# Fitting a minibinder to an Actinomadura acyl dehydratase

The surface covered here belongs to an acyl dehydratase from Actinomadura and has three parts: a patch of helices, an adjoining loop, and the exposed edge of a beta strand. A 72-residue minibinder lays two helices across the patch, then runs its tail past the loop and along the strand.

Target sequence: MTETEAIPAALAEVAPVERVATHLQAFLFSAATWNPHRIHYDRDYARHEGHPDVLVQSHLHACFISQALLNTVGDGARLVRFGWQNRAIACPGQRLVISGRAVAAASTGAGLRVDYELDERHESGEVAAVAWASVVLHARTSPLTRTRRRPS

Starting binder: MISKEELKEITRKHLPAAKALIREILDNKPASFMENIMRLLYKMIKQGLENILKNGPDSDVDEGDFDLDDDD

Predicted starting complex, target first:
């Protein structure tokens, strides 16, 4: 079913990209994702819990990493798997650098699948999050399109 | 007690408003980019709501591993 393929050079790396979340973005992200946890928008609460400031959400880290991947692989790619794990806290205002690399490619019935490993790091080099993802390029025509074009 | 089916329905109904806010955070991208992000957001919002129901509103989800072609 699947055939191992060489990784296309154009897809081999997710070039380093910087992201800095703002306090407003973290607040709005909690609203957008229905995350009520005060640690993301109440500084006094976060400090009571032992943190230096409010925390960037785990899901916002995932969004930053997935955005970097999607910018690399382009418009035609379909994201089919995304996983991540937080490793260290990050606060709004801190510089985060995302990068990654392709680790496998395979021909499938749906197109070329490329598998990635990515991370997000603080300026110090400390890992804030790690991620793994798969994309498929050249998705097949859907059965619905074929059905509507049947001669009847 | 909210069922899994009710959780899916609430997540699905909330997603359009979430899309508007996320476009502002992620710098508005082509439609195919947003389709990928919206499938990821659905999984993340559903996971977050499940976490709230299980562990309460003052808890976090710190990891996940999503199959984005699965619509559960």
């Amino acid at each position: 079913m699947t055939e191992t393929e060489a990784i296309p050079a154009a897809l081999a790396e997710v070039a380093p990209v910087e992201r800095v979340a703002t306090h407003l973005q973290a607040f709005l992200f909690s609203a957008a994702t229905w995350n009520p946890h005060r640690i993301h928008y109440d500084r006094d609460y976060a400090r009571h819990e032992g943190h230096p400031d409010v925390l960037v959400q785990s899901h916002l880290h995932a969004c930053f990493i997935s955005q970097a991947l999607l910018n690399t692989v382009g418009d035609g790619a379909r994201l089919v798997r995304f996983g991540w794990q937080n490793r260290a806290i990050a606060c709004p205002g801190q510089r985060l650098v995302i990068s990654g690399r392709a680790v496998a490619a395979a021909s499938t019935g749906a197109g070329l699948r490329v598998d990635y490993e990515l991370d997000e790091r603080h300026e110090s080099g400390e890992v804030a999050a790690v991620a793994w993802a798969s994309v498929v390029l050249h998705a097949r025509t859907s059965p619905l399109t074929r059905t509507r074009r049947r001669p009847s | 007690m909210i069922s899994k089916e009710e959780l899916k329905e609430i997540t699905r109904k909330h997603l359009p408003a979430a899309k508007a806010l996320i476009r502002e955070i992620l710098d508005n991208k082509p439609a195919s980019f947003m389709e990928n992000i919206m499938r990821l957001l659905y999984k993340m919002i559903k996971q977050g709501l499940e976490n709230i129901l299980k562990n309460g509103p003052d808890s976090d989800v710190d990891e996940g591993d999503f199959d984005l072609d699965d619509d559960d």

The structures and binding effects described here are computed, and none has been measured. Each candidate adds one or two substitutions to the working design, meaning the best one so far. Substitutions always refer to the binder.

## 1. L26Y and I52M

Binder L26, in the first helix, hydrogen-bonds through its backbone to target Q67. I52, in the second, rests against target P36. Introduced into the starting design, the pair produces no net change in predicted binding and is set aside.

Y26 lies against target R19, F64 and Q67 but loses the hydrogen bond, while M52 still meets P36. The added contact may simply offset the lost bond.

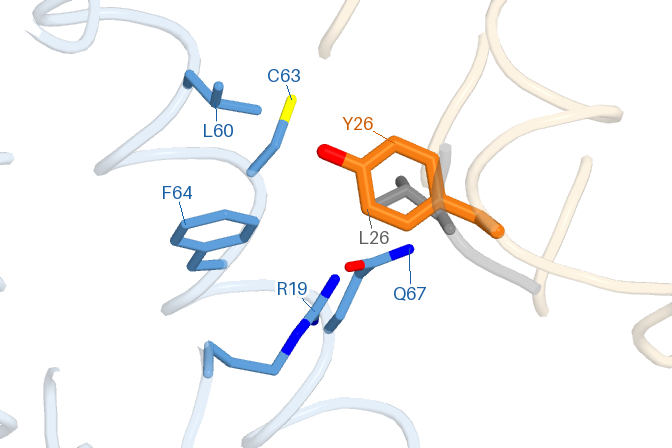
L26Y beside target R19, F64 and Q67, with the old side chain gray, the new one orange and target residues blue. In every panel, a dashed line is a polar contact in that particular model; some don't hold up in repeat predictions, and the text doesn't count them.

## 2. D58S and F66Y

In the binder's tail, D58 engages target H37 and forms a salt bridge with R38. F66 pairs backbones with target F82 and leans on W84. The call on predicted binding is neutral, so neither substitution is kept.

S58 gives up the salt bridge and only grazes the target. Y66 retains the old contacts and adds a hydrogen bond to target H59. Either the effects cancel or both are small.

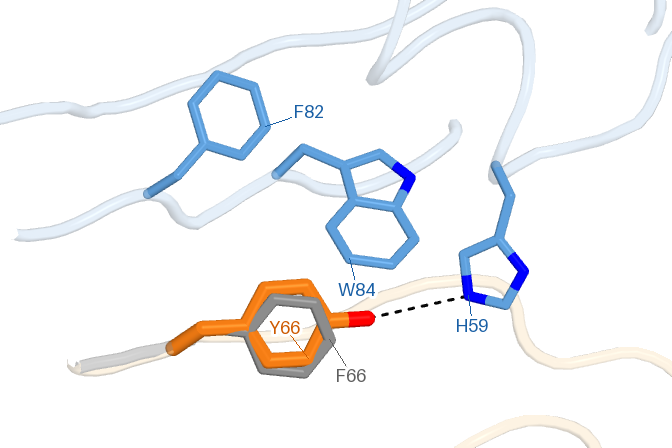
F66Y with target H59, F82 and W84.

## 3. V61P

Binder V61, a loop residue, makes a backbone hydrogen bond to target S58. Honestly, the proline mutant looks like a wash in the model, and valine stays.

The bond survives. Proline lacks a backbone NH but still has its carbonyl, which is presumably what this position needs to offer.

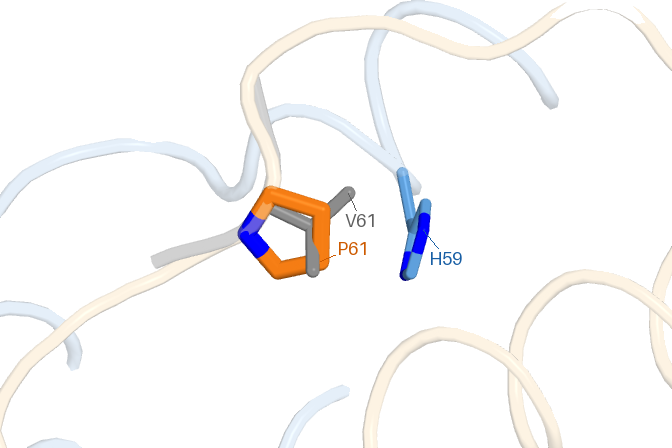
V61P near target H59.

## 4. T11V and G48R

T11, in the binder's first helix, has no lasting contact with the target. G48, in the second, just brushes target H59. Judged against the working design, this variant's predicted hold is firmer, and both substitutions are carried forward.

R48 reaches target N35, while V11 remains clear of the interface. Arginine supplies reach and generally suits a helix better than glycine. Either could help, though the effect cannot be separated from that of V11.

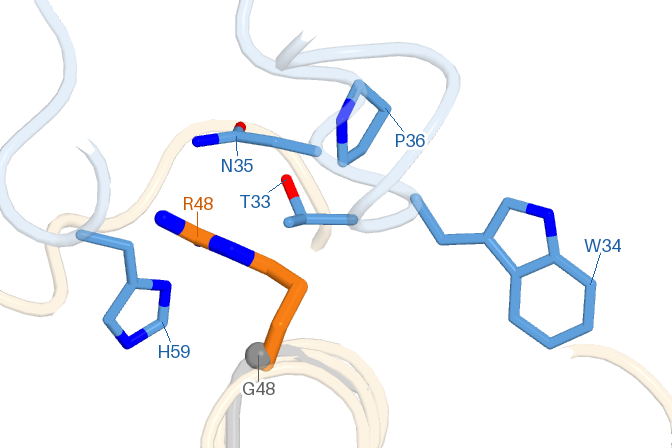
G48R with target T33, W34, N35, P36 and H59.

## 5. F66Y

This substitution returns alone, at the binder strand position that pairs with target F82 and touches W84. Introduced into the working design, it yields no net change in computed binding and is not adopted.

The tyrosine hydroxyl again bonds to target H59. A new hydrogen bond may do little more than repay the cost of taking its partners away from water.

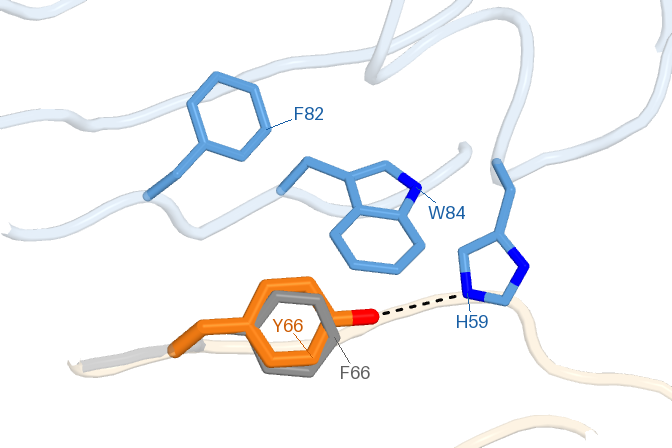
F66Y alongside target H59, F82 and W84.

## 6. I45L

Binder I45 sits in the second helix, against target T33. Evaluated for its effect on predicted binding, leucine gets an unfavorable call, so isoleucine remains.

L45 still touches T33, and some hydrogen bonds shift elsewhere, but the contacts offer no clear explanation. Perhaps the site prefers a side chain that branches close to the backbone.

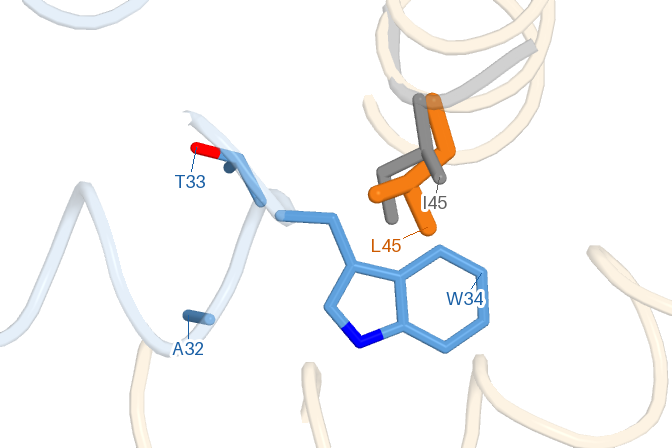
I45L with target A32, T33 and W34.

## 7. P30N

P30, in the loop joining the binder's helices, lies against target G74 and D75. The asparagine mutant looks like a predicted improvement and becomes the working design.

N30 hydrogen-bonds to D75, an acidic residue to which proline could donate no such bond. Nearby, binder N28 gains a bond to target N71 and S32 settles against D75. A better polar match, perhaps helped by a freer backbone, seems to seat the whole turn.

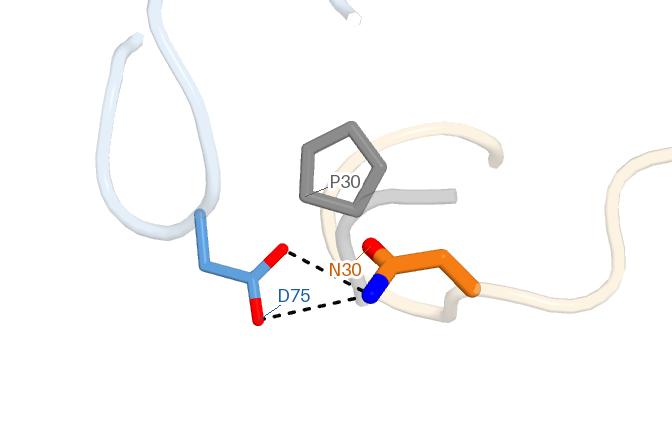
P30N at target D75, with the old binder laid onto the new pose.

## 8. G64W and D67I

Both positions are in the binder's strand. G64 pairs backbones with target W84, and D67 scarcely reaches V80. Next to the working design, this variant's modelled grip is far looser, and it is dropped.

W64 keeps the pairing and presses against target S58, H59 and W84, while I67 meets R81. Several contacts from the binder's helices disappear. The bulky ring may be nudging the binder out of place, although I67 could share the blame.

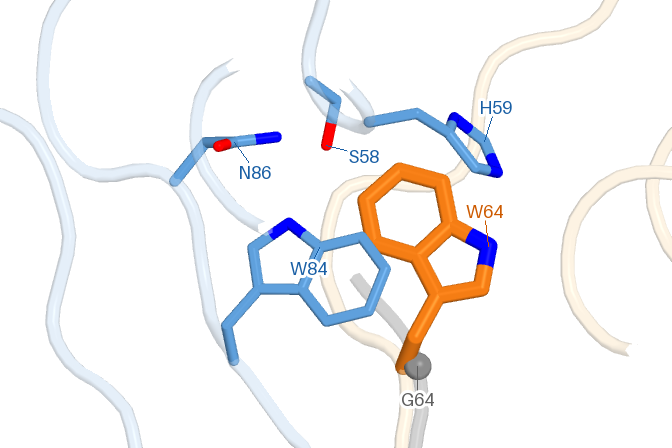
G64W among target S58, H59, W84 and N86.

## 9. I22Q and R39D

Binder I22, in the first helix, nestles against target F29 and A32. R39, in the second, bonds to the backbone of target L79 and lies along R78 despite their matching charges. Together the substitutions produce a large loss in predicted binding and are discarded.

Q22 only skims F29 and C63, and D39 makes no steady contact, so reversing the charge yields no salt bridge. Both the weakened hydrophobic contact and the missing backbone bond are plausible causes.

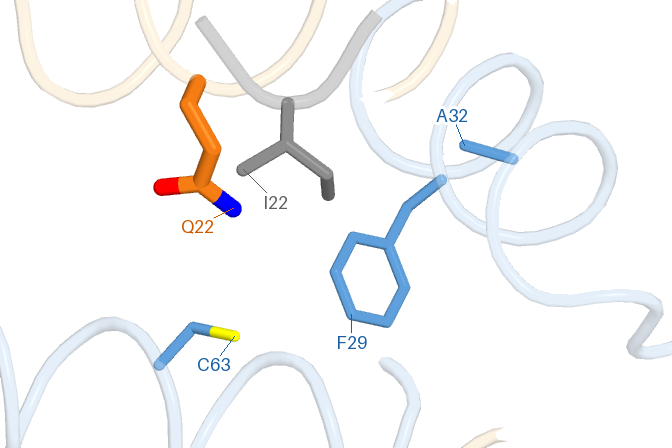
I22Q near target F29, A32 and C63.

## 10. L21I and E63G

L21, in the binder's first helix, covers target A31 and A32. Strand residue E63 touches and hydrogen-bonds to target Q85. The verdict on computed binding is neutral, leaving the working design unchanged.

I21 trades A31 for L28 and stays in hydrophobic company. G63 largely lets go of Q85, but neighboring binder D62 takes up hydrogen bonding to it, which may compensate.

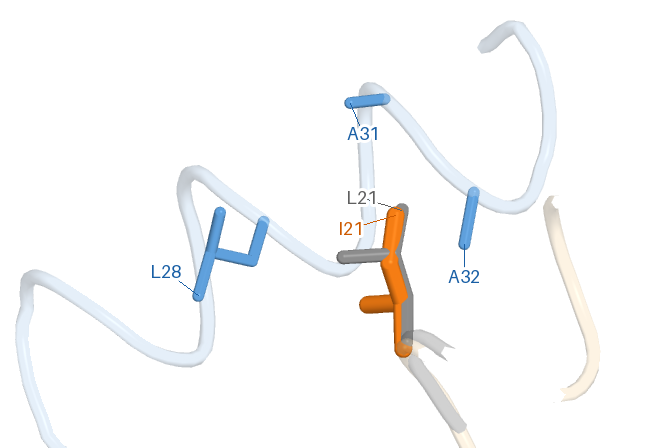
L21I with target L28, A31 and A32.

## 11. N36D and I52E

Binder N36, in the second helix, touches target L70 and L79 and bonds to the backbones of A77 and L79. I52 rests on target P36. This double mutant looks like a step backward in the prediction and is not kept.

D36 holds on to L79 but loses A77 and L70. Unlike asparagine, a charged aspartate side chain cannot donate a hydrogen bond to a backbone carbonyl. E52 still meets P36, though putting a charge against that nonpolar ring may also cost something.

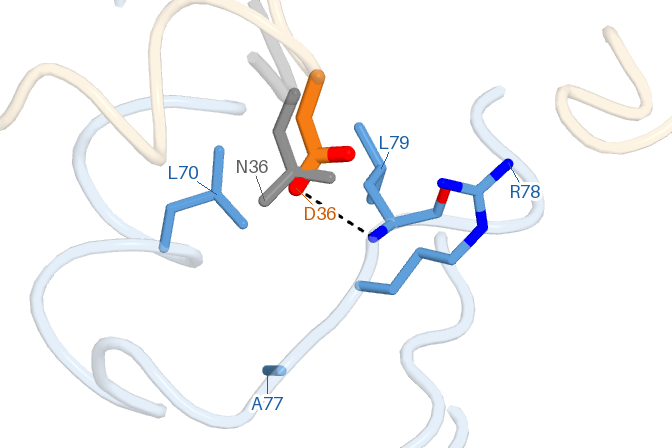
N36D with target L70, A77, R78 and L79.

## 12. I37F

I37, also in the binder's second helix, sits against target L70. Compared with the working design, the phenylalanine variant has a looser predicted hold, so I37 stays.

F37 contacts target C63 instead. Binder L26 loses its contact with C63 and its bond to Q67, and N28 loses its bond to N71. The larger ring appears to unsettle its neighbors.

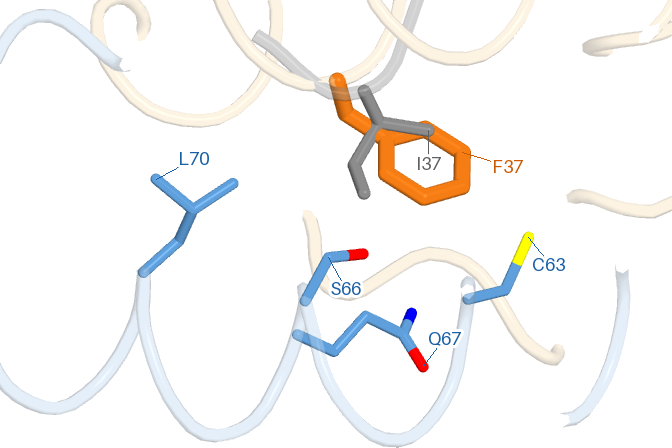
I37F among target C63, S66, Q67 and L70.

## 13. A18L and D62Q

Binder A18, in the first helix, faces target A32. D62, just before the binder's strand, pairs backbones with target N86. Added to the working design, these substitutions lower predicted binding and are left behind.

Q62 gains further contact with N86, and L18 still meets A32, but binder H14, L21 and I25 each lose a contact. Leucine may be too large for this close approach between helices, though it is never tried alone.

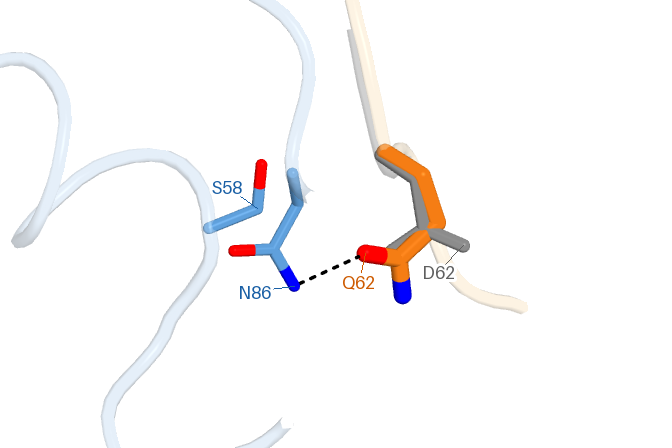
D62Q beside target S58 and N86.

## 14. G64A and L68Q

Binder G64 pairs with target W84. L68, just past the binder's strand, pairs with the backbone of target V80 and tucks against L79 and V80. The call on predicted binding is strongly unfavorable, and the candidate is rejected.

The model cannot place this binder reliably, so there are no new contacts to interpret. Even a methyl group might crowd position 64, or glutamine might spoil a hydrophobic anchor at 68.

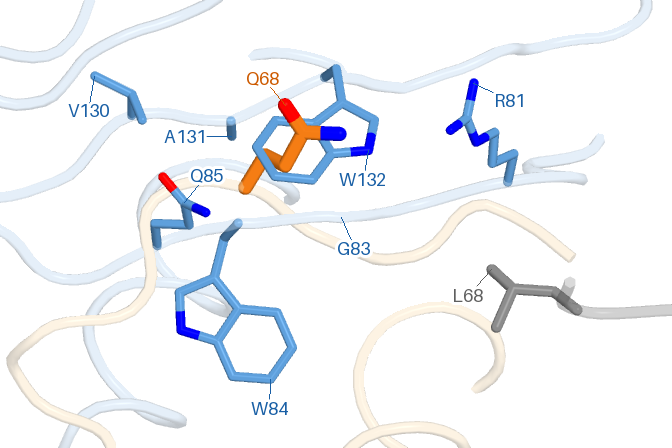
L68Q, with the variant laid onto the earlier design's pose, shown with target R81, G83, W84, Q85 and W132.

## 15. D65T

D65, in the binder's strand, forms a salt bridge with target R81, touches G83 and W132, and hydrogen-bonds to W132. Honestly, the computed result for threonine looks like a wash, and aspartate stays.

T65 keeps only the G83 contact. The lost interactions may be worth little, or threonine's preference for strands may make up for them.

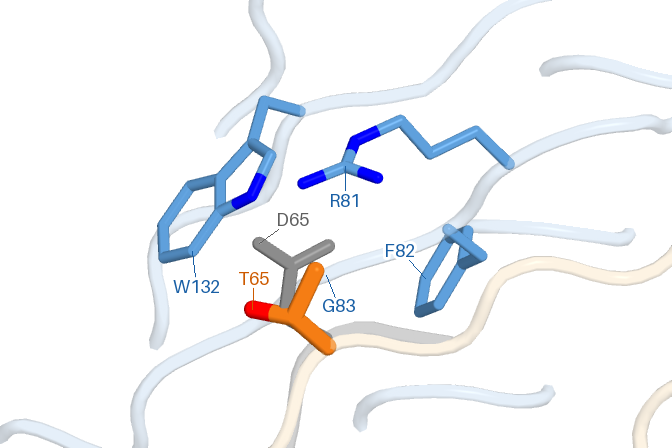
D65T with target R81, F82, G83 and W132.

## 16. P57V

Binder P57, in the loop after the second helix, leans on target P36. Judged against the working design, the valine variant's predicted hold is neither firmer nor looser, so proline remains.

V57 makes the same contact, suggesting that a compact nonpolar side chain is enough here.

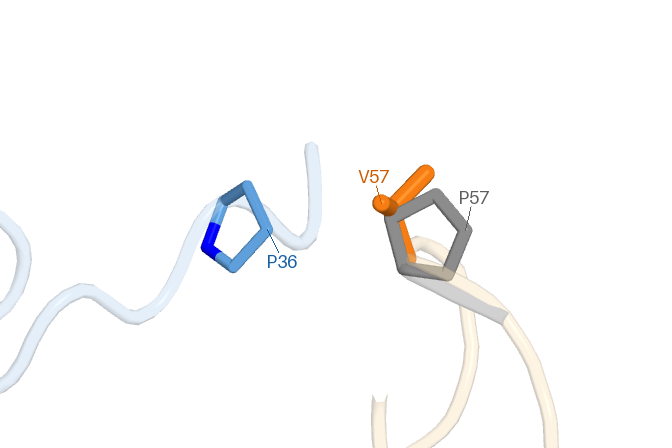
P57V against target P36.

## 17. N36F

Binder N36 touches target L70 and L79 and bonds to the backbones of A77 and L79. Introduced on its own, phenylalanine produces a loss in predicted binding and is not retained.

F36 lies against target R78 and L79, but both hydrogen bonds are gone, and binder S32 loses hold of D75 and G76. Together with the aspartate result, this suggests that the site wants asparagine's small, neutral amide.

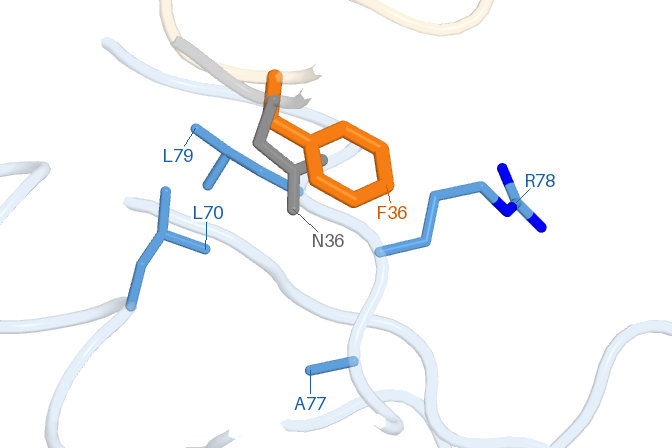
N36F with target L70, A77, R78 and L79.

## 18. F33V and D65Q

F33, in the binder's second helix, spans target Q67 and L70. D65 engages target R81, G83 and W132. The effect on computed binding is unfavorable, and neither substitution is adopted.

V33 reaches only L70. Q65 loses the salt bridge but keeps its other contacts. Since threonine gave up more at position 65 without penalty, shrinking F33 is the likelier cause.

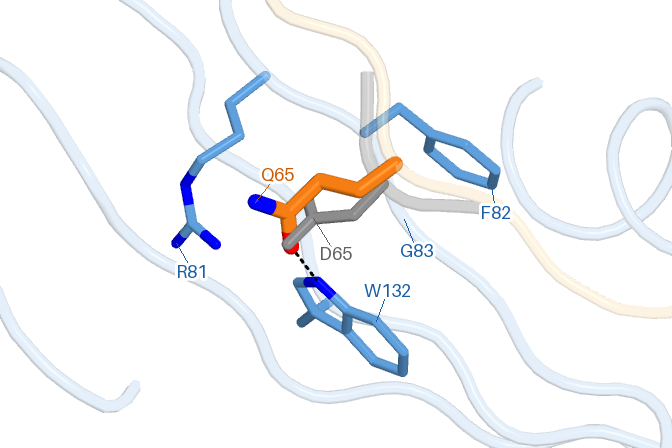
D65Q with target R81, F82, G83 and W132.

## What this target wants

The best design is candidate 7, which carries T11V, G48R and P30N and is predicted to bind far better than the starting design.

Final binder: MISKEELKEIVRKHLPAAKALIREILDNKNASFMENIMRLLYKMIKQRLENILKNGPDSDVDEGDFDLDDDD

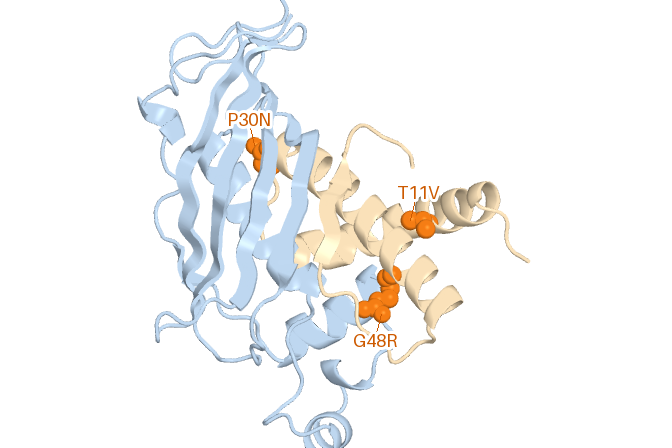
The final complex, with the target pale blue, the binder pale orange and the side chains that differ from the start as orange spheres.

Across the target's helices, the predictions favor closely fitted hydrophobic side chains: binder I22 against target F29 and A32, F33 and I37 against L70, and I45 against T33. Shape matters, since both I37F and I45L lower predicted binding. The cases for I22, F33 and a small residue at 18 rest on paired substitutions.

Around the target stretch from D75 to L79, the predictions favor hydrogen-bond donors: binder N30 for the aspartate and N36 for the backbone, probably with R39. Near target N35, they favor R48, with the caveat that it arrives together with V11.

Along the target's strand edge, binder positions 62, 64, 66 and 68 supply the backbone pairing. Glycine at 64 and leucine at 68 are the safest choices, as every candidate altering either fares far worse in the model. Positions 57, 61 and 65 tolerate at least some change.

The predictions argue against crowding snug sites, making hydrophobic anchors polar, or replacing the amide at 36. They also give little reason to chase an extra hydrogen bond or salt bridge for its own sake.